# Design review: a three-helix minibinder against EspC

The target is the excreted virulence factor EspC from Actinoplanes, possibly one domain of it. Everything here, structures and outcomes alike, is a computer prediction that no experiment has tested.

Target sequence: MRSEPAHASEGHAIGTADGRLVADCVKLWQAGEYQLKPLAARYGAVVTEILRAEPGLSALGRDPMLGGPYGPFHAAWQALTDEAIRVLRTTSENLSATADVLILASELYAGADRDNAVAFEAERGRIEDAKNGAGPR

The starting design is an 83-residue minibinder of three helices.

Starting binder sequence: SESLLKKLAEVAELRKEQKKALENVIKILESIKEKINPDNPEERKIIEKALEFLRELPDNPGSDNPREAPKKLIEILEELAKR

Predicted complex (target, then binder):
Amino acid sequence: MRSEPAHASEGHAIGTADGRLVADCVKLWQAGEYQLKPLAARYGAVVTEILRAEPGLSALGRDPMLGGPYGPFHAAWQALTDEAIRVLRTTSENLSATADVLILASELYAGADRDNAVAFEAERGRIEDAKNGAGPR
Amino acid sequence: SESLLKKLAEVAELRKEQKKALENVIKILESIKEKINPDNPEERKIIEKALEFLRELPDNPGSDNPREAPKKLIEILEELAKR
Repeated sequence: MRSEPAHASEGHAIGTADGRLVADCVKLWQAGEYQLKPLAARYGAVVTEILRAEPGLSALGRDPMLGGPYGPFHAAWQALTDEAIRVLRTTSENLSATADVLILASELYAGADRDNAVAFEAERGRIEDAKNGAGPR
Repeated sequence: SESLLKKLAEVAELRKEQKKALENVIKILESIKEKINPDNPEERKIIEKALEFLRELPDNPGSDNPREAPKKLIEILEELAKR
């Protein structure tokens, strides 16, 4: 029928979406989905590349300049390398999990009010459509 | 060798980007905190716990918290959601 709107304003006590809260919730969702998740992936990619070069790391452990012959320096070098990989992998997992929690929080805060929830989902959809809308089809 | 050094330099850049992203998240959460209904203390508690958790992440890359920190945030939010 009409493309608008009448029911958006009728039937409630002048309540409308809180546009500033909704915008903040959308920004929180964007930070999780488009800032933290890509960072997590980039940390994971670094871990993958270090592991792919593992035979070279073993050779570095035997280089006199980097740890010398087998002994306390080689073991210390290996431990530092393993710790770096562990920290990077844990950082990637941490950022991904944090992103998921922030996305959930954005949905909870926006969803506490029906009008806010509707506005939040509409704006989220517009952003996703804009990112995917390079092709008209 | 040279490839490893380039990857370590990339990590330094990732740390800078991570700090910026987490600072952005903190600013957004502080803004949300000021806009939620003050008569709903559970919403305020969720944000305050999230902020506390996130502020610890950027300063402790080599501690035990990298593995445990997101679990703690998830547990806090799940507990609050049950109330």

It sits against helical parts of the target. Its long first helix does most of the touching. L4 and K7, near the start, meet target I50 and E49. L14, R15, E17 and Q18, in the middle, meet target R42, Y43 and L95. I28 through K35, at the far end, meet target residues between R20 and L28, plus Y109. The second helix reaches target Y109 through I47. The loop before the third helix places P66 on target T90, and the third helix sets P70, L73 and I74 against target A97 and V101.

Each trial below makes its swaps on the current lead, which at first is this design.

## Along the first helix and out to the loop

Trial 1 makes the swap K7Y. Predicted affinity class for K7Y: unaltered, so the current lead stays. K7 sits near the start of the first helix, where it lies against target E49. Y7 keeps that contact, adds target I50, and its side chain hydrogen-bonds to the backbone of E49. Meanwhile L4 loses I50 and R15 loses its backbone hydrogen bond to target Y43, which may offset the gain.

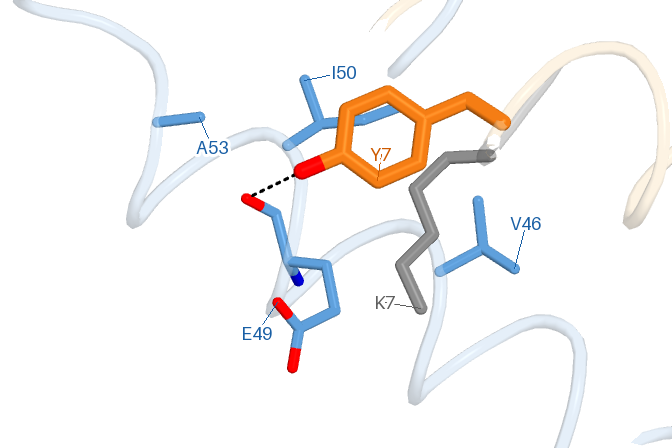
K7Y beside target V46, E49, I50 and A53, with the old side chain in gray, the new one in orange and the target's residues in blue. Dashes in these pictures mark polar contacts in a single prediction; the text follows the consensus of the predictions, so the two can differ.

Trial 2 makes the swap S63N. With it, binding to the target would probably be untouched, and the current lead stays. Position 63 is in the loop between the second and third helices. Neither serine nor asparagine makes a lasting contact with the target, so there is little here for the swap to change.

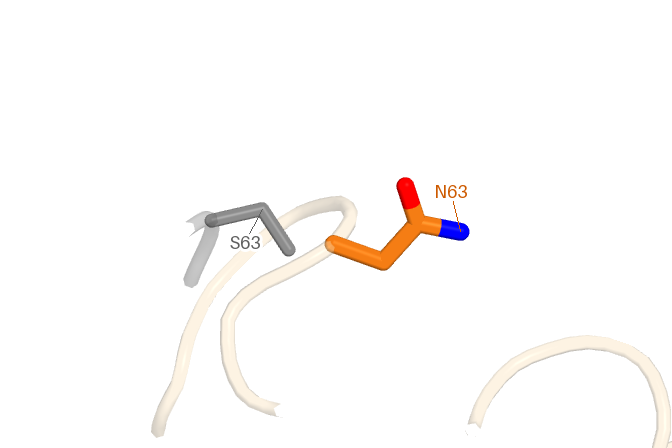
S63N in the loop, with no target residue close enough to be drawn.

Trial 3 makes the swap I28V. Following I28V, the complex is predicted to be equally stable, and the current lead stays. I28 lies toward the far end of the first helix, against target K27 and L28. V28 holds both and also meets target D24. Valine is only slightly smaller and just as nonpolar, which probably explains the tie.

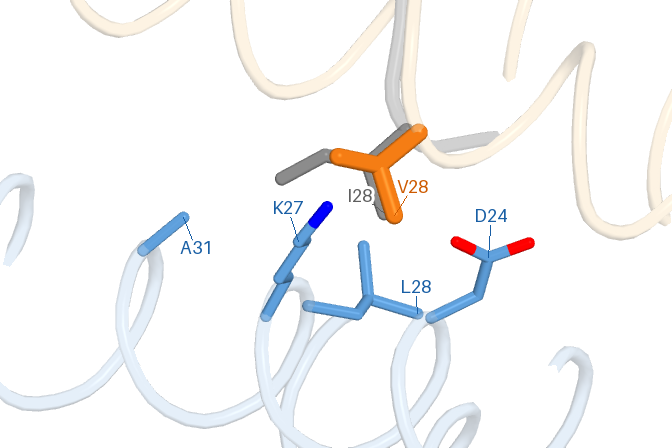
I28V beside target D24, K27, L28 and A31.

Trial 4 makes two swaps, A21L and I28A. Benchmarked against the current lead, this variant is predicted to rank far lower for binding, and it is dropped. A21 touches target Q35; L21 covers Q35, L36 and L39. A28 keeps only a slight touch on target L28 and loses K27. Elsewhere, N24 loses its hydrogen bond to target Q35 and I32 loses target Y109. Either the added bulk at 21 or the lost bulk at 28 could be to blame, and the pair cannot be separated.

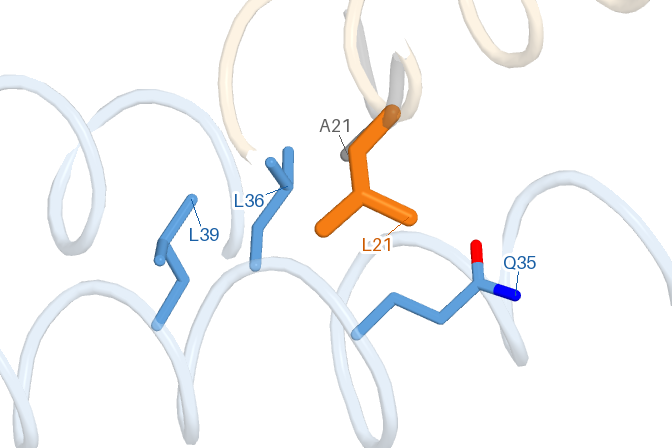
A21L beside target Q35, L36 and L39.

Trial 5 makes two swaps, K35S and A69R. Predicted affinity after them stands level with that of the current lead, which stays. K35, at the end of the first helix, forms a salt bridge with target D24 and also lies against R20 and L21. S35 keeps only L21. Position 69, in the loop before the third helix, has no steady target contact with either residue. The salt bridge seems to add little here, though the swaps were tested together.

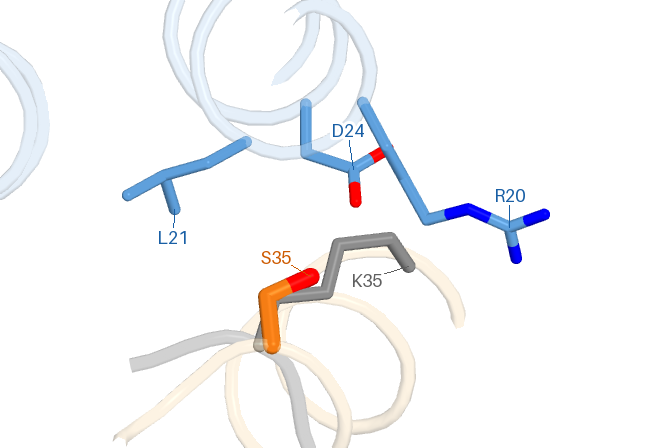
K35S beside target R20, L21 and D24.

## The middle of the first helix and its neighbours

Trial 6 makes two swaps, R15E and A50I. If they go ahead, the current lead is expected to be outperformed as a binder of the target, so this variant becomes the new lead. Position 15 keeps its backbone hydrogen bond to target Y43 despite the reversed charge. A50, in the second helix, touches nothing steadily, while I50 rests on target V101. In the third helix, L77 gains target L104 and L108, and L80 gains L108. The added nonpolar contact is a plausible reason, but the gain belongs to the pair.

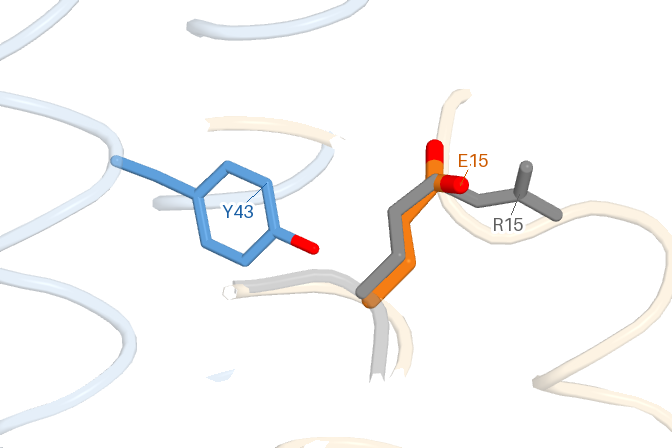
R15E beside target Y43.

Trial 7 makes the swap Q18M. Predicted affinity class for Q18M: improved, and it is carried forward. Q18 hydrogen-bonds to target Y43 and lies against L95. M18 gives up the hydrogen bond and keeps L95, while in the loop P61 gains contact with target T91 and G62 a backbone hydrogen bond to it. Methionine is nonpolar, which probably suits leucine better than glutamine does.

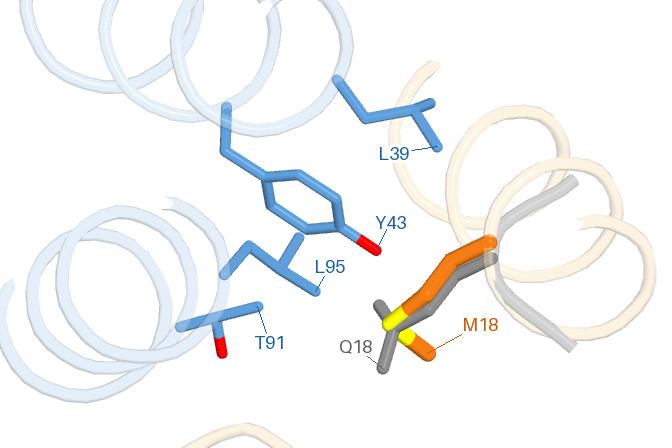
Q18M beside target L39, Y43, T91 and L95.

Trial 8 makes the swap M18E at the same position. With it, binding would probably be compromised, and the current lead stays. E18 restores a hydrogen bond to target Y43 and still touches L95, but the loop contacts of P61 and G62 with target T91 and N94 are lost. A charged side chain is likely a poor match for L95, and the hydrogen bond does not seem to make up for it.

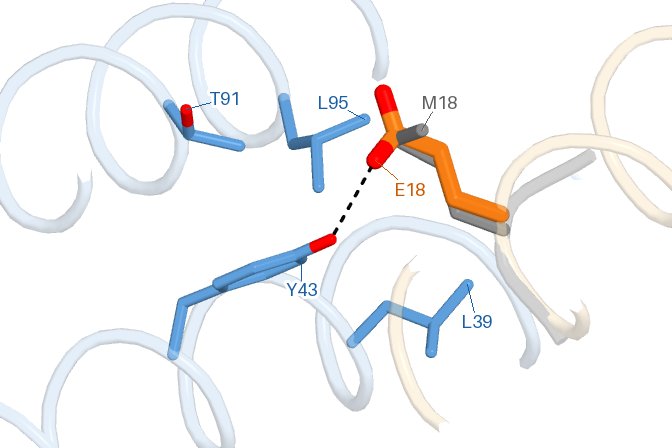
M18E beside target L39, Y43, T91 and L95.

## The loop and the third helix

Trial 9 makes two swaps, G62A and R67K. Following them, the complex is predicted to be equally stable, and the current lead stays. G62 offers target T91 a backbone hydrogen bond; A62 loses it but lies against target V87 and T90. Position 67, later in the loop, has no steady target contact as arginine or lysine. The small nonpolar contact at 62 may balance the lost hydrogen bond.

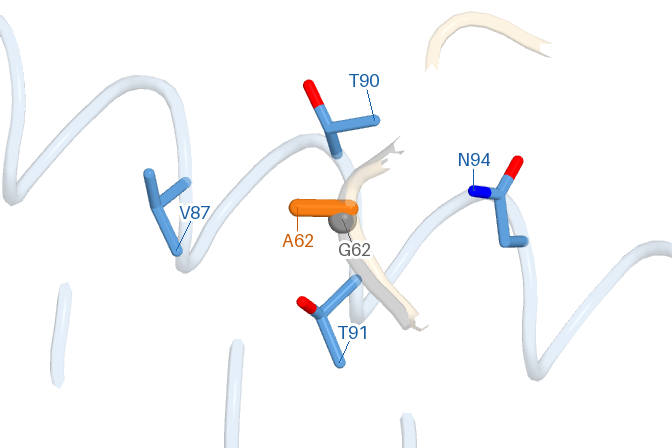
G62A beside target V87, T90, T91 and N94.

Trial 10 makes two swaps, L51I and L77I. Benchmarked against the current lead, this variant is predicted to rank equally, and the lead stays. Position 51, in the second helix, makes no steady target contact either way. L77, in the third helix, touches target V101, L104 and A105; I77 trades V101 for L108. Isoleucine and leucine are alike in size and polarity, so a tie is unsurprising.

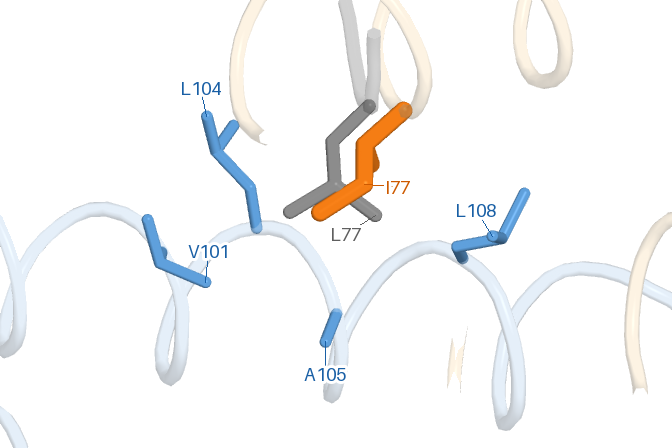
L77I beside target V101, L104, A105 and L108.

## Back along the first helix

Trial 11 makes the swap L29I. Predicted affinity after L29I stands level with that of the current lead, which stays. Position 29 rests on target L28 before and after, and L57 in the second helix gains target T98. The side chain stays nonpolar and the same size, which fits the result.

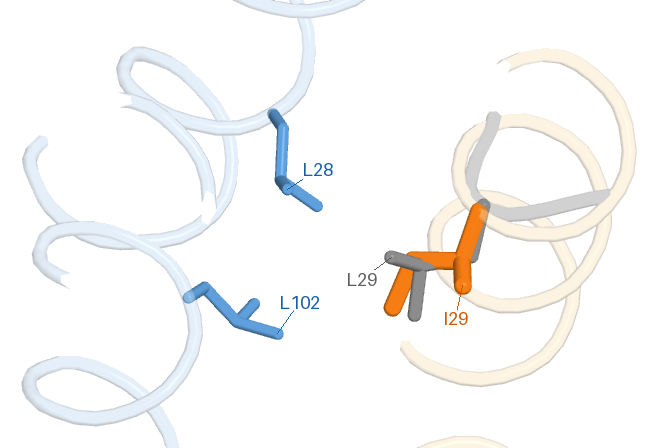
L29I beside target L28 and L102.

Trial 12 makes the swap S31G. If it goes ahead, the current lead is expected to be merely matched, so it stays. S31 hydrogen-bonds to target D24. Glycine has no side chain to do so and only grazes D24, while R67 in the loop picks up a hydrogen bond to target T90. The serine's bond appears to be worth little by itself, or to be offset.

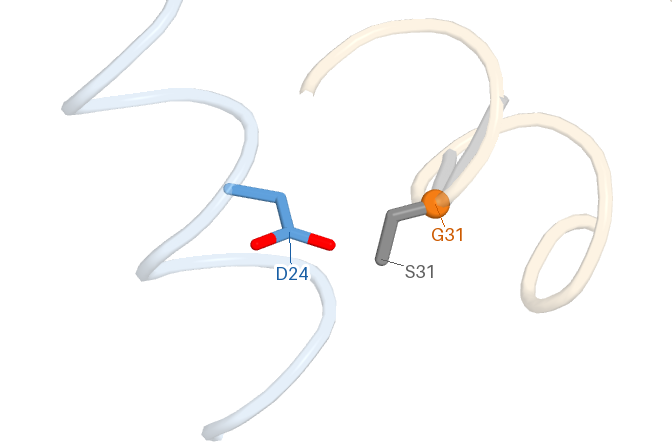
S31G beside target D24.

Trial 13 makes two swaps, K7Y and E17I. Predicted affinity class for the pair: unaltered, and the current lead stays. In this lead, K7 has a salt bridge with target E49 and also touches I50; Y7 keeps both neighbours and hydrogen-bonds to the backbone of E49. E17 gives up its salt bridge with target R42, and I17 rests on L39 instead. L14 and M18 also gain L39, while L4 loses I50 and A21 loses Q35. New nonpolar contact may be paying for the lost charge pairs.

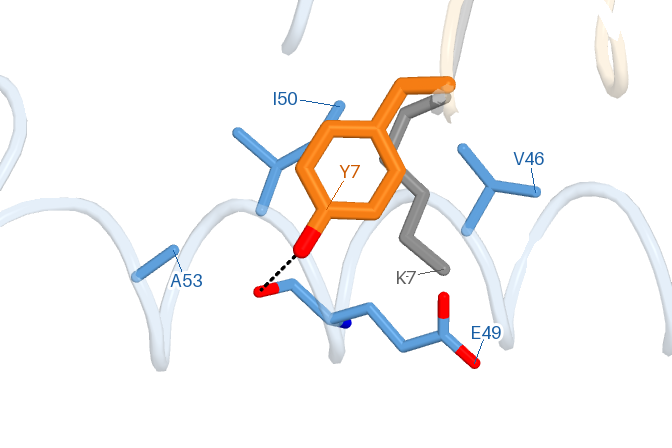
K7Y, made here together with E17I, beside target V46, E49, I50 and A53.

Trial 14 makes two swaps, L4K and K7R. With both, binding would probably be untouched, and the current lead stays. L4 touches target I50 and W77; K4 keeps only W77. R7 still lies against target E49 and I50, but the salt bridge with E49 is no longer seen. This end of the helix seems tolerant, perhaps because neither swap removes all contact.

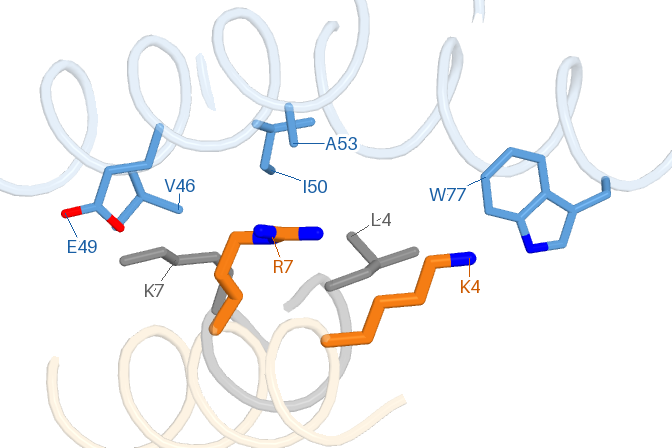
K7R and L4K beside target V46, E49, I50, A53 and W77.

## Around target Y109 and the second helix

Trial 15 makes two swaps, I32N and P61S. Following them, the complex is predicted to be far less stable, and the current lead stays. I32, near the end of the first helix, touches target L21, D24, C25, L28 and Y109. N32 keeps L21 and D24, adding a hydrogen bond to D24, but loses the other three. S31 and K35 also lose their bonds to D24. S61 keeps its contacts with target T91 and N94. Polar asparagine probably replaces isoleucine poorly here, though the swaps were not separated.

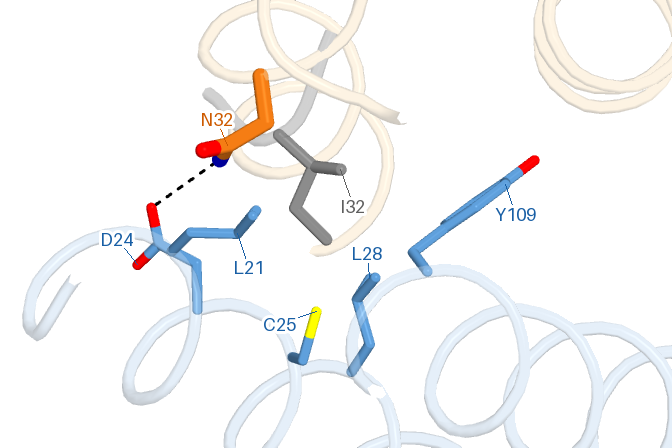
I32N beside target L21, D24, C25, L28 and Y109.

Trial 16 makes the swap S3L. Benchmarked against the current lead, this variant is predicted to rank equally, and the lead stays. Position 3, at the start of the first helix, has only a marginal touch on target A53 with either side chain. The larger leucine finds nothing more to hold.

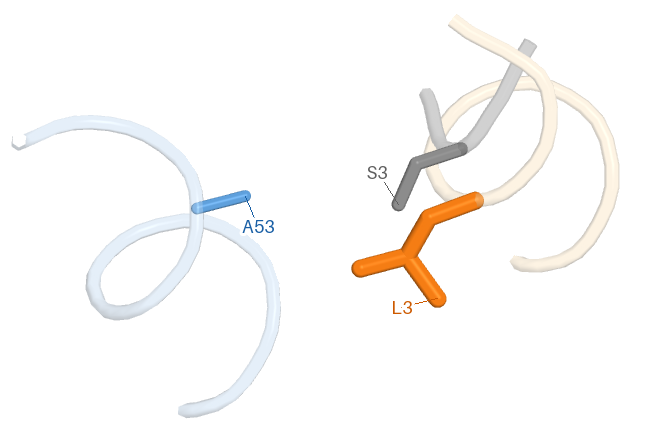
S3L beside target A53.

Trial 17 makes the swap I47W. Predicted affinity after I47W stands below that of the current lead, which stays. I47, in the second helix, lies against target Y109 and gives it a backbone hydrogen bond. W47 still touches Y109 and hydrogen-bonds to it, but I32 and E43 both lose their contacts with that tyrosine. The much larger tryptophan may crowd them out.

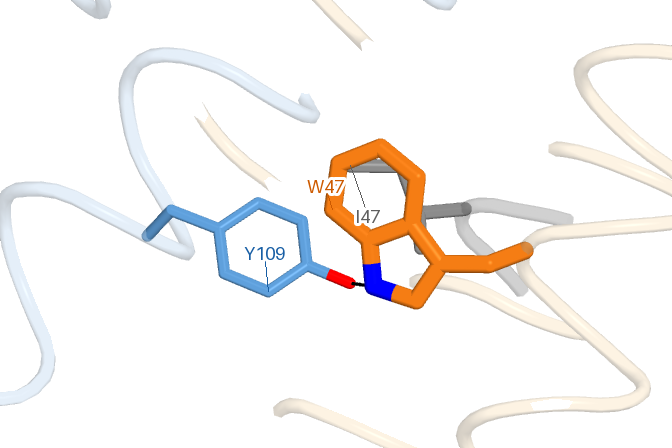
I47W beside target Y109.

Trial 18 makes two swaps, F53L and R67K. If they go ahead, the current lead is expected to be outperformed as a binder, so this variant takes its place. Position 53, in the second helix, rests on target T98 before and after, and L57 gains T98 as well. Position 67 again has no steady target contact. The smaller leucine may make room for L57, but the gain belongs to the pair.

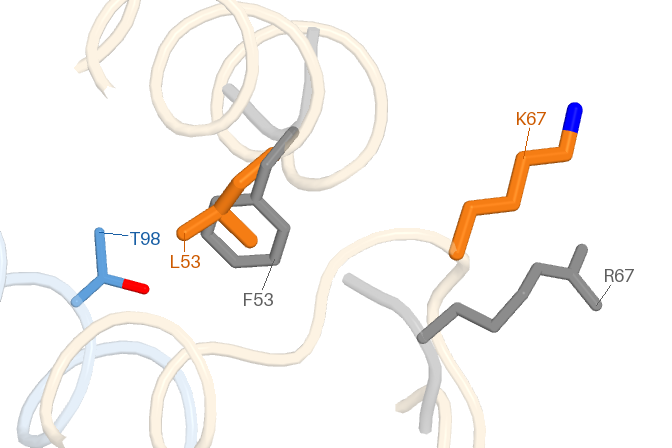
F53L and R67K, with target T98 drawn.

## The R42 and Y43 patch

Trial 19 makes two swaps, L14F and E17D. Predicted affinity class for the pair: unaltered, and the current lead stays. L14, in the middle of the first helix, touches target R42 and Y43; F14 adds V46. D17 keeps the salt bridge with R42, and V11 gains Y43 and V46. The contacts grow without a predicted benefit, and they do not explain why.

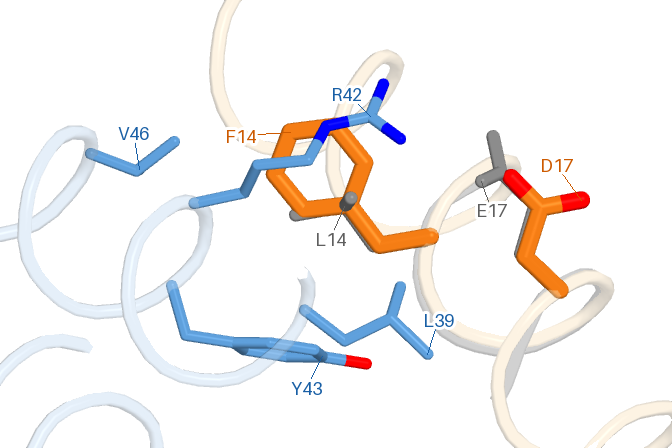
L14F and E17D beside target L39, R42, Y43 and V46.

The overall best is therefore the trial 18 variant, which carries R15E, A50I, Q18M, F53L and R67K. It is predicted to bind far better than the starting design.

Final binder sequence: SESLLKKLAEVAELEKEMKKALENVIKILESIKEKINPDNPEERKIIEKILELLRELPDNPGSDNPKEAPKKLIEILEELAKR

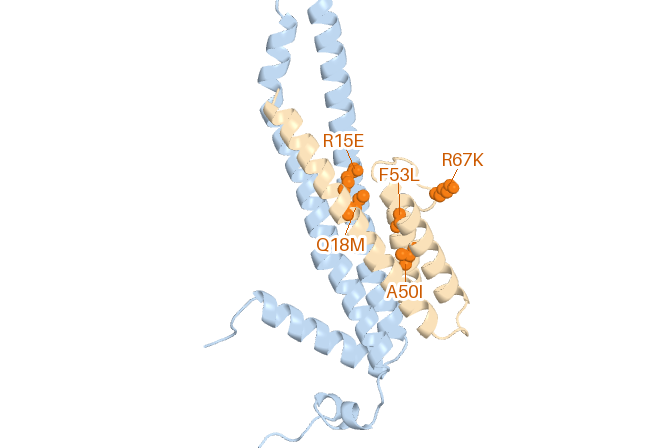
The whole final complex, with the target in pale blue, the binder in pale orange and the side chains that differ from the start as orange spheres.

## What this target wants from a binder

The predictions favor nonpolar side chains wherever the binder meets the target's greasy surface. The clearest case is position 18, facing target L95, where methionine is preferred to both glutamine and glutamate. Position 32, among target L21, C25, L28 and Y109, appears to want isoleucine; asparagine came with a large loss, although P61S was made alongside it. Position 47, against target Y109, favors isoleucine over bulky tryptophan.

Isoleucine at 50, near target V101, and leucine at 53, near T98, both belong to improved variants, but each arrived with a partner swap and neither is proven alone. At 28, valine serves as well as isoleucine. Alanine there appeared only alongside A21L, in a variant predicted to be far worse, so both are best avoided until tested apart.

Polar and charged contacts at the rim look more negotiable. Lysine, tyrosine and arginine all hold level at 7, as do glutamate, aspartate and isoleucine at 17, though some of these were tested only in pairs. Losing the bonds to target D24 from 31 or 35 also costs little in the predictions. Positions 3, 51 and 63 give little return for the swaps tried.

What to avoid, then, is polarity or charge against the leucines, oversized side chains beside Y109, and trading nonpolar contact for a single hydrogen bond.